The target was a beta-lactamase from Chitinophaga.

Target sequence: MKRLKYITGIALMAAMLPSSMKAQTQNEPLRIQRLAGNCYVYTTMGTLENGARFPSNSMYVITRQGAVMIDIPWDTAQLMPLLDTIRQRHGKEVIACIATHFHDDRTAGLNALAARGIKTYSTALTLALCKKEQNDQAEYIIPEDTTFRFGDRRLEVFYPGAGHSPDNIVIWVPEDKVLYGGCFVKSTDSRDLGNLSDASPHEWKKSMMKLKARYPRPVATVPGHGPLDSRHNACDHTLQLIKAYGEEHPQ

Starting minibinder sequence: MKELIKEVKEAIKEQKKNYKKQMKAVKDKVENDELREALKNLIVVRNYNVVAVLKQIRKKLEKL

Predicted complex (target, then binder):
């Protein structure tokens, strides 16, 4: 067709990576913290449209059958180091990855994981939204009420309703009493609900109440972004932010 | 809207096709394990960066 195809392969990539993105790669690129039991949070730095660096949390669970990832490292350069670190630290291969909603900070790298023989999963709605946005997508569709069993660990998929996105799910690990909230849950240092472009703030309250009713006593809760030091009350904090939003934006 | 948005959408699809071809070629033709894994990682990072930039362009055009 036109020359656009050939230019986009190499030259466009170089021309479209401004210097501000380079300046934001100097921090600790991959941080892994044992949260509770066999649950490990890994944090990488993404780059926002304005060039600012922003931390993104994801999780892996060590099981008798192998390691199971929940979401991906937003910094895709850390995907291979993460797989290597899991092997080195735990003697386990990653066998599965579950994406919790369609945004890039949850899905970037799913195609690479699948190419390595790792089974990738999402709900049908997440898959449809990934296709619409031309994001990486999971190979296997799961129902919203799926419970995975990987030997000595269960991973319970729960869709609480629309909130951060139409499709956001959470993952409960009953043996460790860990709730992976992803972007549906804000960290306690968050002062607002963040990116609302795909959000349903007026539905999020009901969705959060369903989540709290379903899993009322986690020993730890993982927000999609920000520090873990307040993880026990992150759902309550998110509910406070939702209520503040509703007072400032009545229907 | 228009023809330029469509061209950018097609460029994203073409890059994803090229990624699959490159990954298959590395898996099929590179016998050295360490080199094969290094090349696979470079292809992953390069593909993500190219697609990410194209998606930014598409989204900005869609807002016009």
């Amino acid at each position: 067709m036109k020359r656009l195809k050939y230019i986009t392969g190499i030259a466009l990539m170089a021309a479209m990576l401004p210097s501000s993105m380079k300046a934001q790669t100097q921090n600790e690129p991959l941080r892994i913290q044992r949260l509770a039991g066999n649950c490990y949070v890994y944090t990488t730095m993404g780059t926002l449209e304005n060039g600012a660096r922003f931390p993104s949390n994801s999780m892996y669970v060590i099981t008798r059958q192998g390691a199971v990832m929940i979401d991906i490292p937003w910094d895709t350069a850390q995907l291979m180091p993460l797989l290597d670190t899991i092997r080195q630290r735990h003697g386990k291969e990653v066998i599965a990855c579950i994406a919790t909603h369609f945004h890039d900070d949850r899905t970037a790298g799913l195609n690479a994981l699948a190419a390595r023989g790792i089974k990738t999963y999402s709900t049908a709605l997440t898959l449809a939204l990934c296709k619409k946005e031309q994001n990486d997508q999971a190979e296997y569709i799961i129902p919203e009420d799926t419970t995975f069993r990987f030997g000595d660990r269960r991973l319970e998929v729960f869709y609480p309703g629309a909130g951060h996105s139409p499709d956001n799910i959470v993952i409960w690990v009953p043996e460790d009493k860990v709730l992976y909230g992803g972007c549906f849950v804000k960290s306690t240092d968050s002062r607002d609900l963040g990116n609302l472009s795909d959000a349903s703030p007026h539905e999020w309250k009901k969705s959060m109440m369903k989540l709290k009713a379903r899993y009322p006593r986690p020993v730890a809760t993982v927000p999609g972004h920000g520090p873990l030091d307040s993880r026990h009350n992150a759902c309550d904090h998110t509910l406070q932010l939702i209520k503040a939003y509703g007072e400032e934006h009545p229907q | 809207m228009k023809e330029l948005i469509k061209e950018v959408k097609e460029a994203i699809k073409e890059q994803k096709k090229n990624y699959k071809k490159q990954m298959k070629a590395v898996k099929d033709k590179v016998e050295n394990d360490e080199l094969r894994e290094a090349l696979k990682n470079l292809i992953v990072v390069r593909n993500y960066n190219v697609v990410a930039v194209l998606k930014q362009i598409r989204k900005k055009l869609e807002k016009l």

All structures and binding effects were computed, not measured.

The first candidate carried I12E in binder helix 1. The starting design could not be placed reliably on the target, so Ile12 had no assignable partner. The change decreased the predicted affinity. The variant's placement was also uncertain, leaving no contacts to explain the loss, and the start remained the running best.

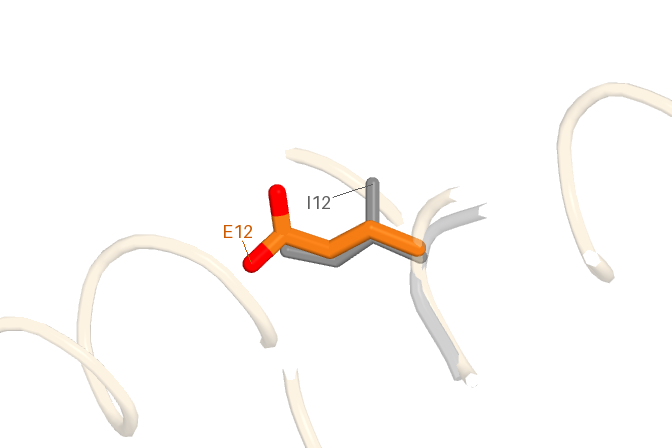
I12E, with the old binder laid onto the new pose, the old side chain gray and the new one orange; target residues, blue in close-ups, are too distant to be drawn. Each close-up shows one of several predicted models, with close polar atoms joined by dashes; some don't hold up in repeat predictions, and the text doesn't count them.

V53F enlarged a hydrophobic residue in helix 2 whose contacts were likewise unknown. After this change, the predicted affinity was about the same. The aromatic ring brought no defined binding mode and was not kept.

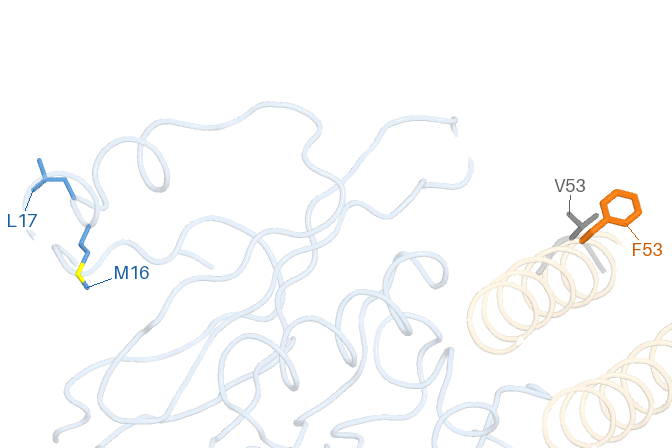
V53F, with target Met16 and Leu17.

K9T replaced a helix 1 lysine, with no established partner, by a short, branched residue. This sequence was predicted to bind more loosely and was set aside. Its position remained unresolved, so lost reach or positive charge was only a possible cause.

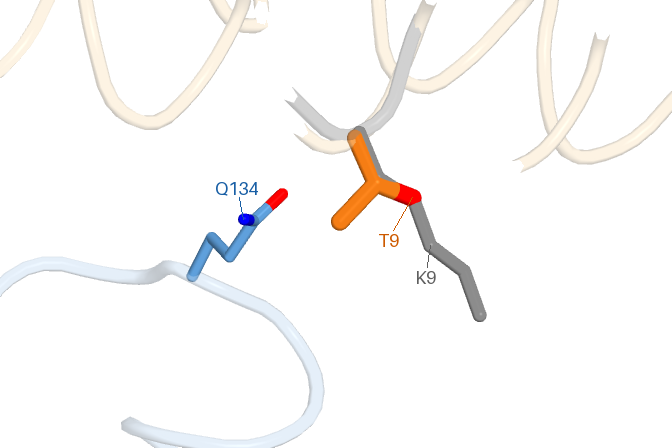
K9T, with target Gln134 and the old binder laid onto the new pose.

A11G removed the methyl group of Ala11 in helix 1, whose contacts were undefined. The variant was modelled to bind about as tightly as the running best. It also lacked a dependable orientation, and alanine was retained.

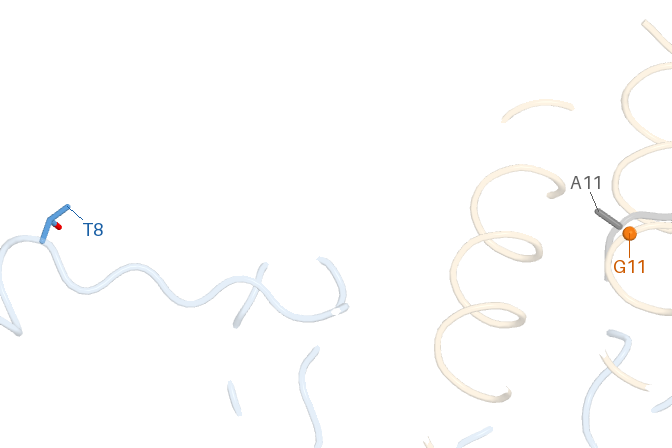
A11G, with target Thr8.

Y48T exchanged a large helix 2 aromatic, with no assignable contacts, for a small polar residue. The prediction showed neither gain nor loss, and tyrosine stayed. With neither design docked reliably, this said little about the ring's value in a formed interface.

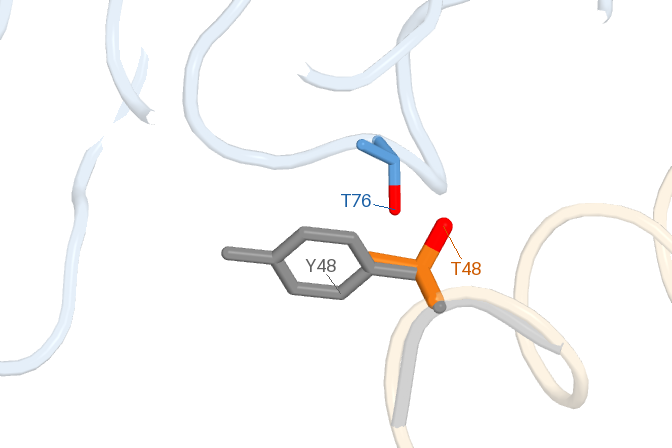
Y48T, with target Thr76 and the old binder laid onto the new pose.

R58K kept the positive charge at a helix 2 position whose partners were undetermined. The change lowered the computed affinity and was discarded. No trustworthy contacts emerged, although lysine's more limited hydrogen bonding may have mattered.

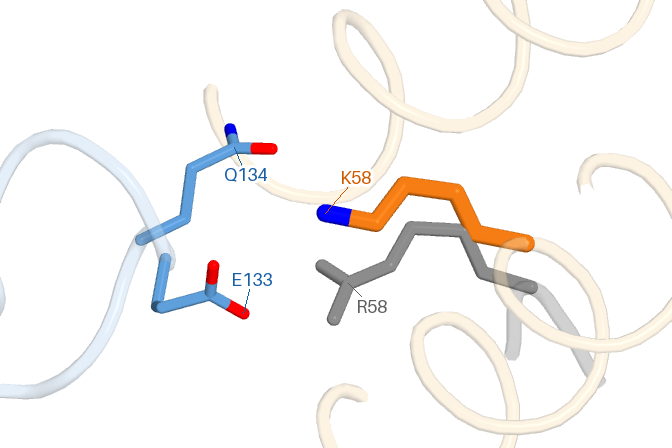
R58K, with target Glu133 and Gln134.

K13R made the opposite exchange in helix 1, where Lys13 had no defined partner. Afterwards, the expected affinity was essentially the same. The binding mode was still unsettled, and lysine was retained.

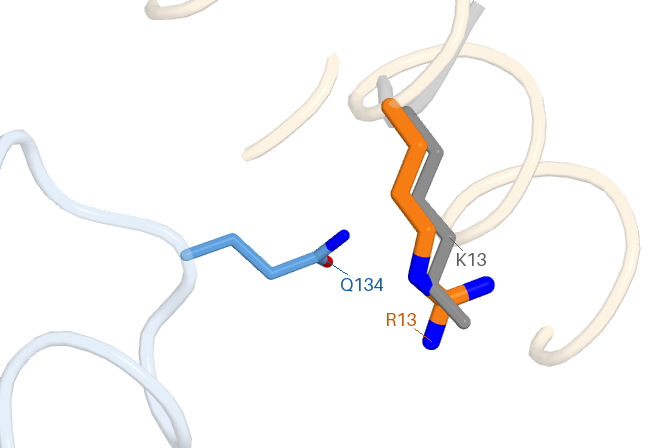
K13R, with target Gln134.

Y19F removed the hydroxyl from Tyr19 in helix 1, another residue without assignable contacts. The sequence containing it was predicted to bind far more tightly and became the running best. The binder now adopted a well-defined position, with Phe19 resting against Asn111 and Ala112 in a target helix. This patch probably suited a nonpolar ring, whereas a hydroxyl would have had to shed water without adequate compensation.

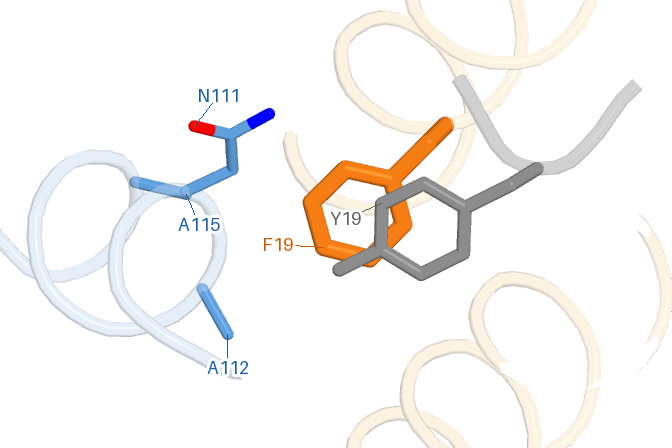
Y19F, with target Asn111, Ala112 and Ala115.

On this background, K55E reversed the charge of Lys55 in helix 2, which formed a salt bridge with target Asp104 and a hydrogen bond to target Asn135. The variant was predicted to bind far less tightly than the running best and was rejected. It could no longer be placed reliably, plausibly because the new carboxylate was repelled by Asp104 and other acidic target residues nearby.

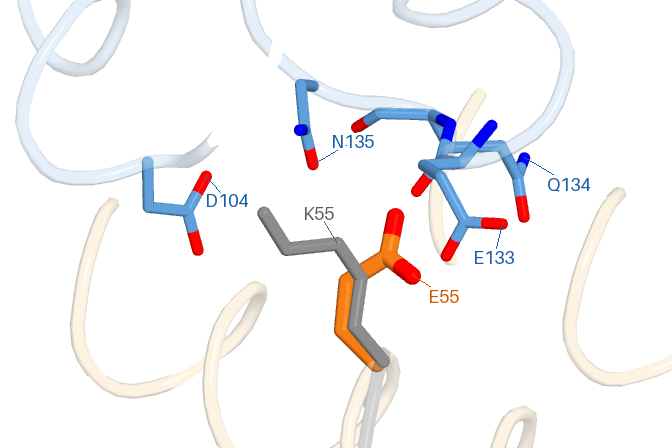
K55E laid onto the earlier design's pose, with target Asp104, Glu133, Gln134 and Asn135.

R58L put a hydrophobic side chain in place of Arg58, which formed a salt bridge with target Glu133 and hydrogen bonds to that residue's backbone and to target Gln134. The variant was dropped, as its modelled binding was far worse. The defined binding mode disappeared. Together with the earlier lysine result, this suggested a need for arginine's guanidinium group, which combines charge with several hydrogen bond donors.

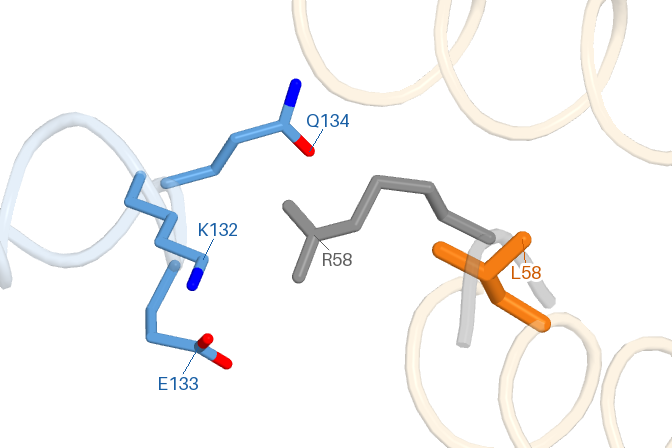
R58L, with target Lys132, Glu133 and Gln134.

K60F introduced an aromatic ring at Lys60 in helix 2, which made no lasting contact with the target. The change did not appreciably alter the predicted affinity and was not adopted. Phe60 found no steady partner either, consistent with a position outside the interface.

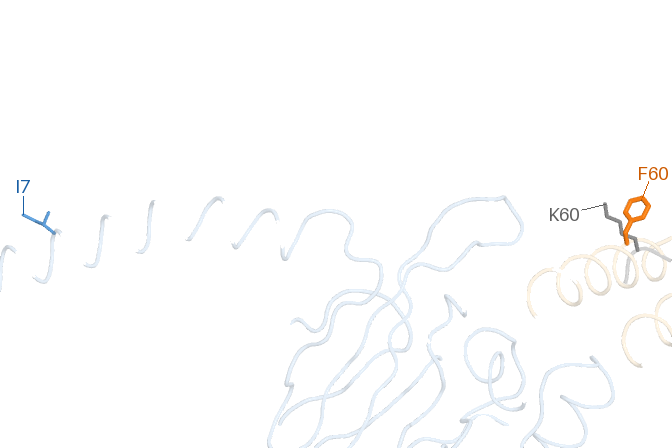
K60F, with target Ile7.

K59M removed the charge of neighbouring Lys59, which only grazed target Glu133. After this change, the computed affinity was lower, so lysine stayed. Met59 instead brushed target Glu49. Such marginal contacts did not explain the loss, though longer-range attraction between lysine and these acidic residues may have contributed.

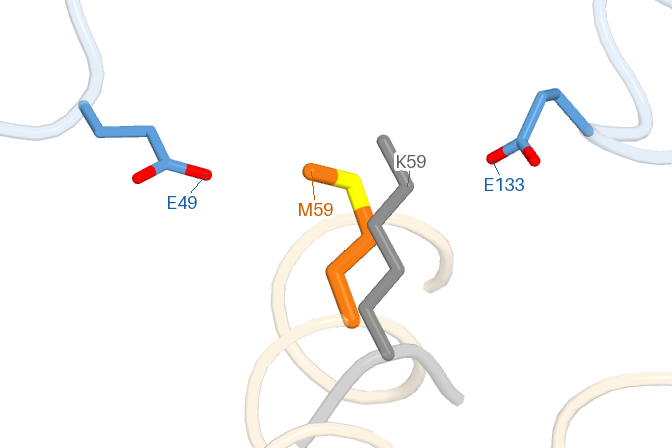
K59M, with target Glu49 and Glu133.

K13Q substituted a neutral amide for Lys13, which lightly touched target Gln134. The sequence was predicted to bind with much the same tightness and was not carried forward. Gln13 made the same glancing contact, suggesting a peripheral position where charge mattered little.

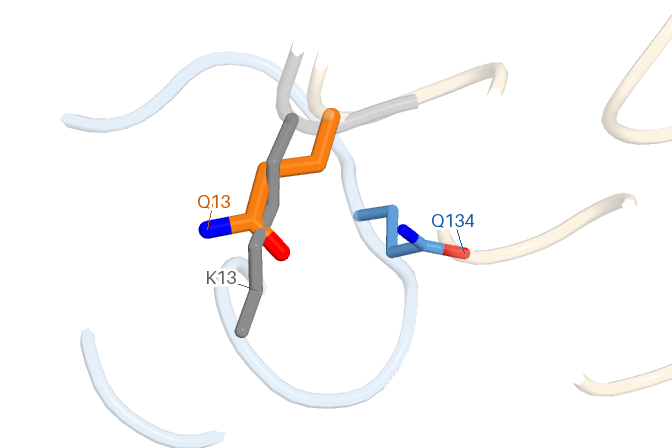
K13Q, with target Gln134.

K9H placed an imidazole at Lys9, which lay against target Gln134 and hydrogen-bonded to it through the binder backbone. The variant was expected to bind less tightly than the running best and was discarded. His9 kept both contacts and added a hydrogen bond to Gln134. Elsewhere, binder Lys55 gained a hydrogen bond to the Gln134 backbone and binder Lys59 a salt bridge with target Glu49, but binder Arg58 lost its salt bridge with target Glu133. That loss, or the removal of a long cationic side chain as in K9T, may have outweighed the additions.

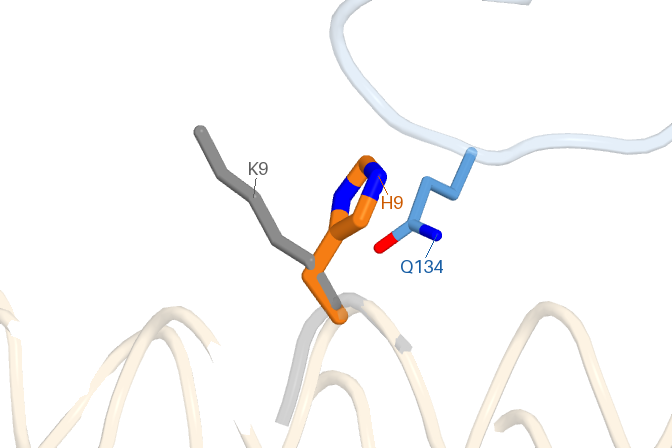
K9H, with target Gln134.

F19K placed a flexible, charged residue where Phe19 met target Asn111 and Ala112. This candidate was dropped, with far worse predicted binding. No reliable orientation remained. As with tyrosine, the likely difficulty was a polar group at a site better suited to a wholly nonpolar side chain.

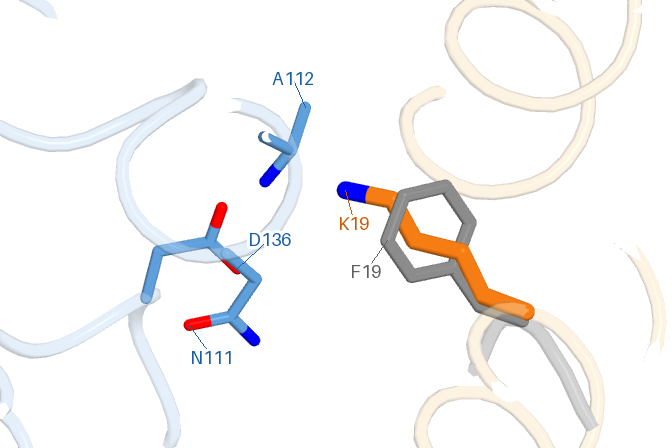
F19K laid onto the earlier design's pose, with target Asn111, Ala112 and Asp136.

K9R preserved the charge of Lys9, which engaged target Gln134 through packing and a backbone hydrogen bond. The change increased the predicted affinity, making K9R/Y19F the running best. Arg9 retained both interactions and added a hydrogen bond to the backbone of target Lys132. Its longer side chain probably reached that carbonyl while keeping the positive charge that threonine lacks and histidine seldom carries.

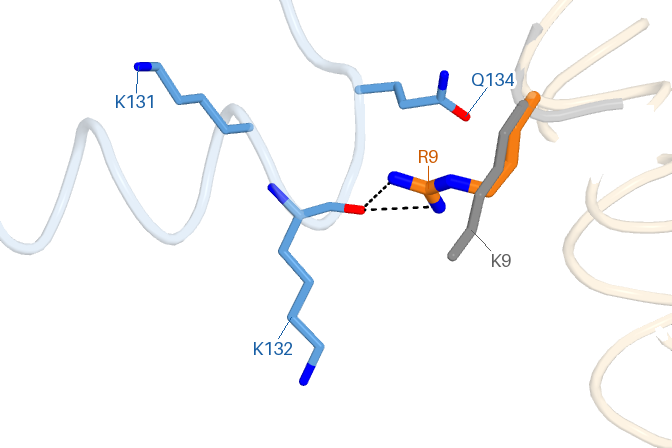
K9R, with target Lys131, Lys132 and Gln134.

K40Y introduced a neutral aromatic at Lys40 in helix 2, which sat close to the similarly charged target Arg116. After this change, the modelled affinity was higher, and K9R/Y19F/K40Y became the running best. Tyr40 lay against Arg116, binder Met23 also gained contact with that arginine, and binder Val44 met target Met80. Replacing charge repulsion with packing probably let this end of the binder settle closer, despite bringing binder Glu37 near another acid, target Asp84.

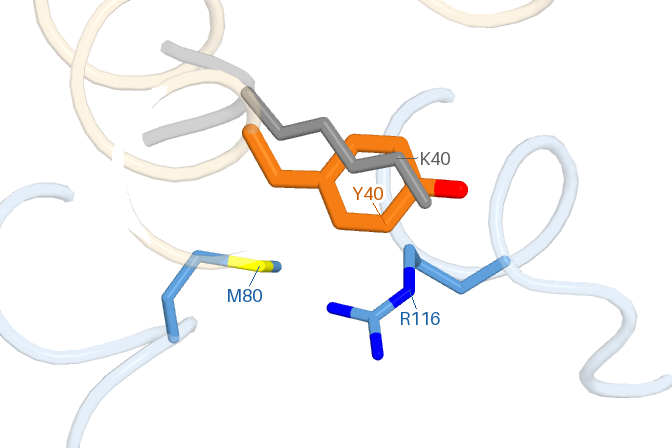
K40Y, with target Met80 and Arg116.

K55S shortened the lysine that paired with target Asp104 and hydrogen-bonded to target Asn135. The resulting sequence was predicted to bind with roughly unchanged tightness and was not adopted. Ser55 made no persistent target contact, and binder Arg58 lost its hydrogen bond to target Gln134. These interactions appeared dispensable on this background, suggesting that K55E had suffered mainly from adding a negative charge.

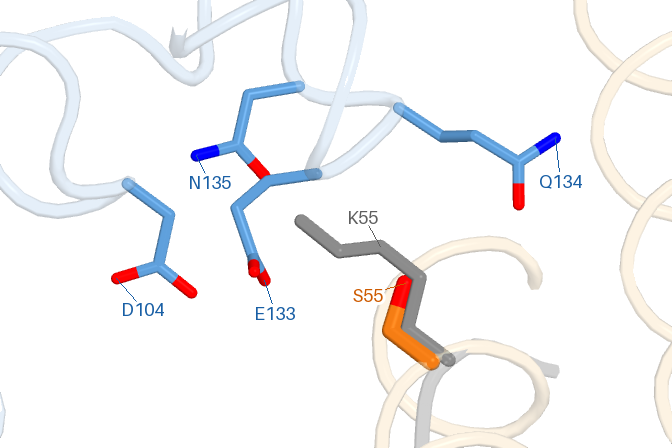
K55S, with target Asp104, Glu133, Gln134 and Asn135.

The best design overall was K9R/Y19F/K40Y, which had a well-defined modelled interface and was predicted to bind far better than the start.

Final sequence: MKELIKEVREAIKEQKKNFKKQMKAVKDKVENDELREALYNLIVVRNYNVVAVLKQIRKKLEKL

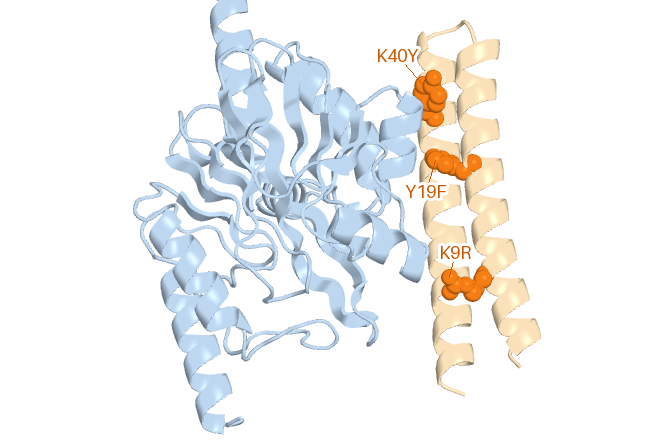
The final complex, with the target pale blue, the binder pale orange and the side chains that differ from the start shown as orange spheres.

Taken together, the predictions favored a binder that packed against the target's helices and offered long, positive side chains to the acidic region around its Gln134 loop. On the helical surface, binder position 19 did best with a nonpolar ring against target Asn111 and Ala112, and position 40 with a neutral aromatic against target Arg116. Binder Met23 extended this surface over target Ala115 and Arg116, while binder Asn41, Val44 and Val45 covered target Met80 and Ala77. Binder Tyr48 lay among target Thr76, Ala108, Gly109, Ala112 and Asp136, hydrogen-bonding to the last three, although its contribution was never tested in a well-defined complex.

In the polar region, the predictions favored arginine at binder positions 9 and 58, where it could bond to the backbone of target Lys132 and Glu133, respectively, with Arg58 also pairing with the Glu133 carboxylate. Binder Ile12 rested on target Gln134, and binder Lys16 formed a salt bridge with target Asp136. Binder positions 13 and 60 tolerated the changes tried, and position 55 accepted serine. The features to avoid in the binder, by these predictions, were a hydroxyl or charge at 19, a positive charge at 40, glutamate at 12 or 55, replacement of Arg58, and loss of the positive side chain at 9 or 59.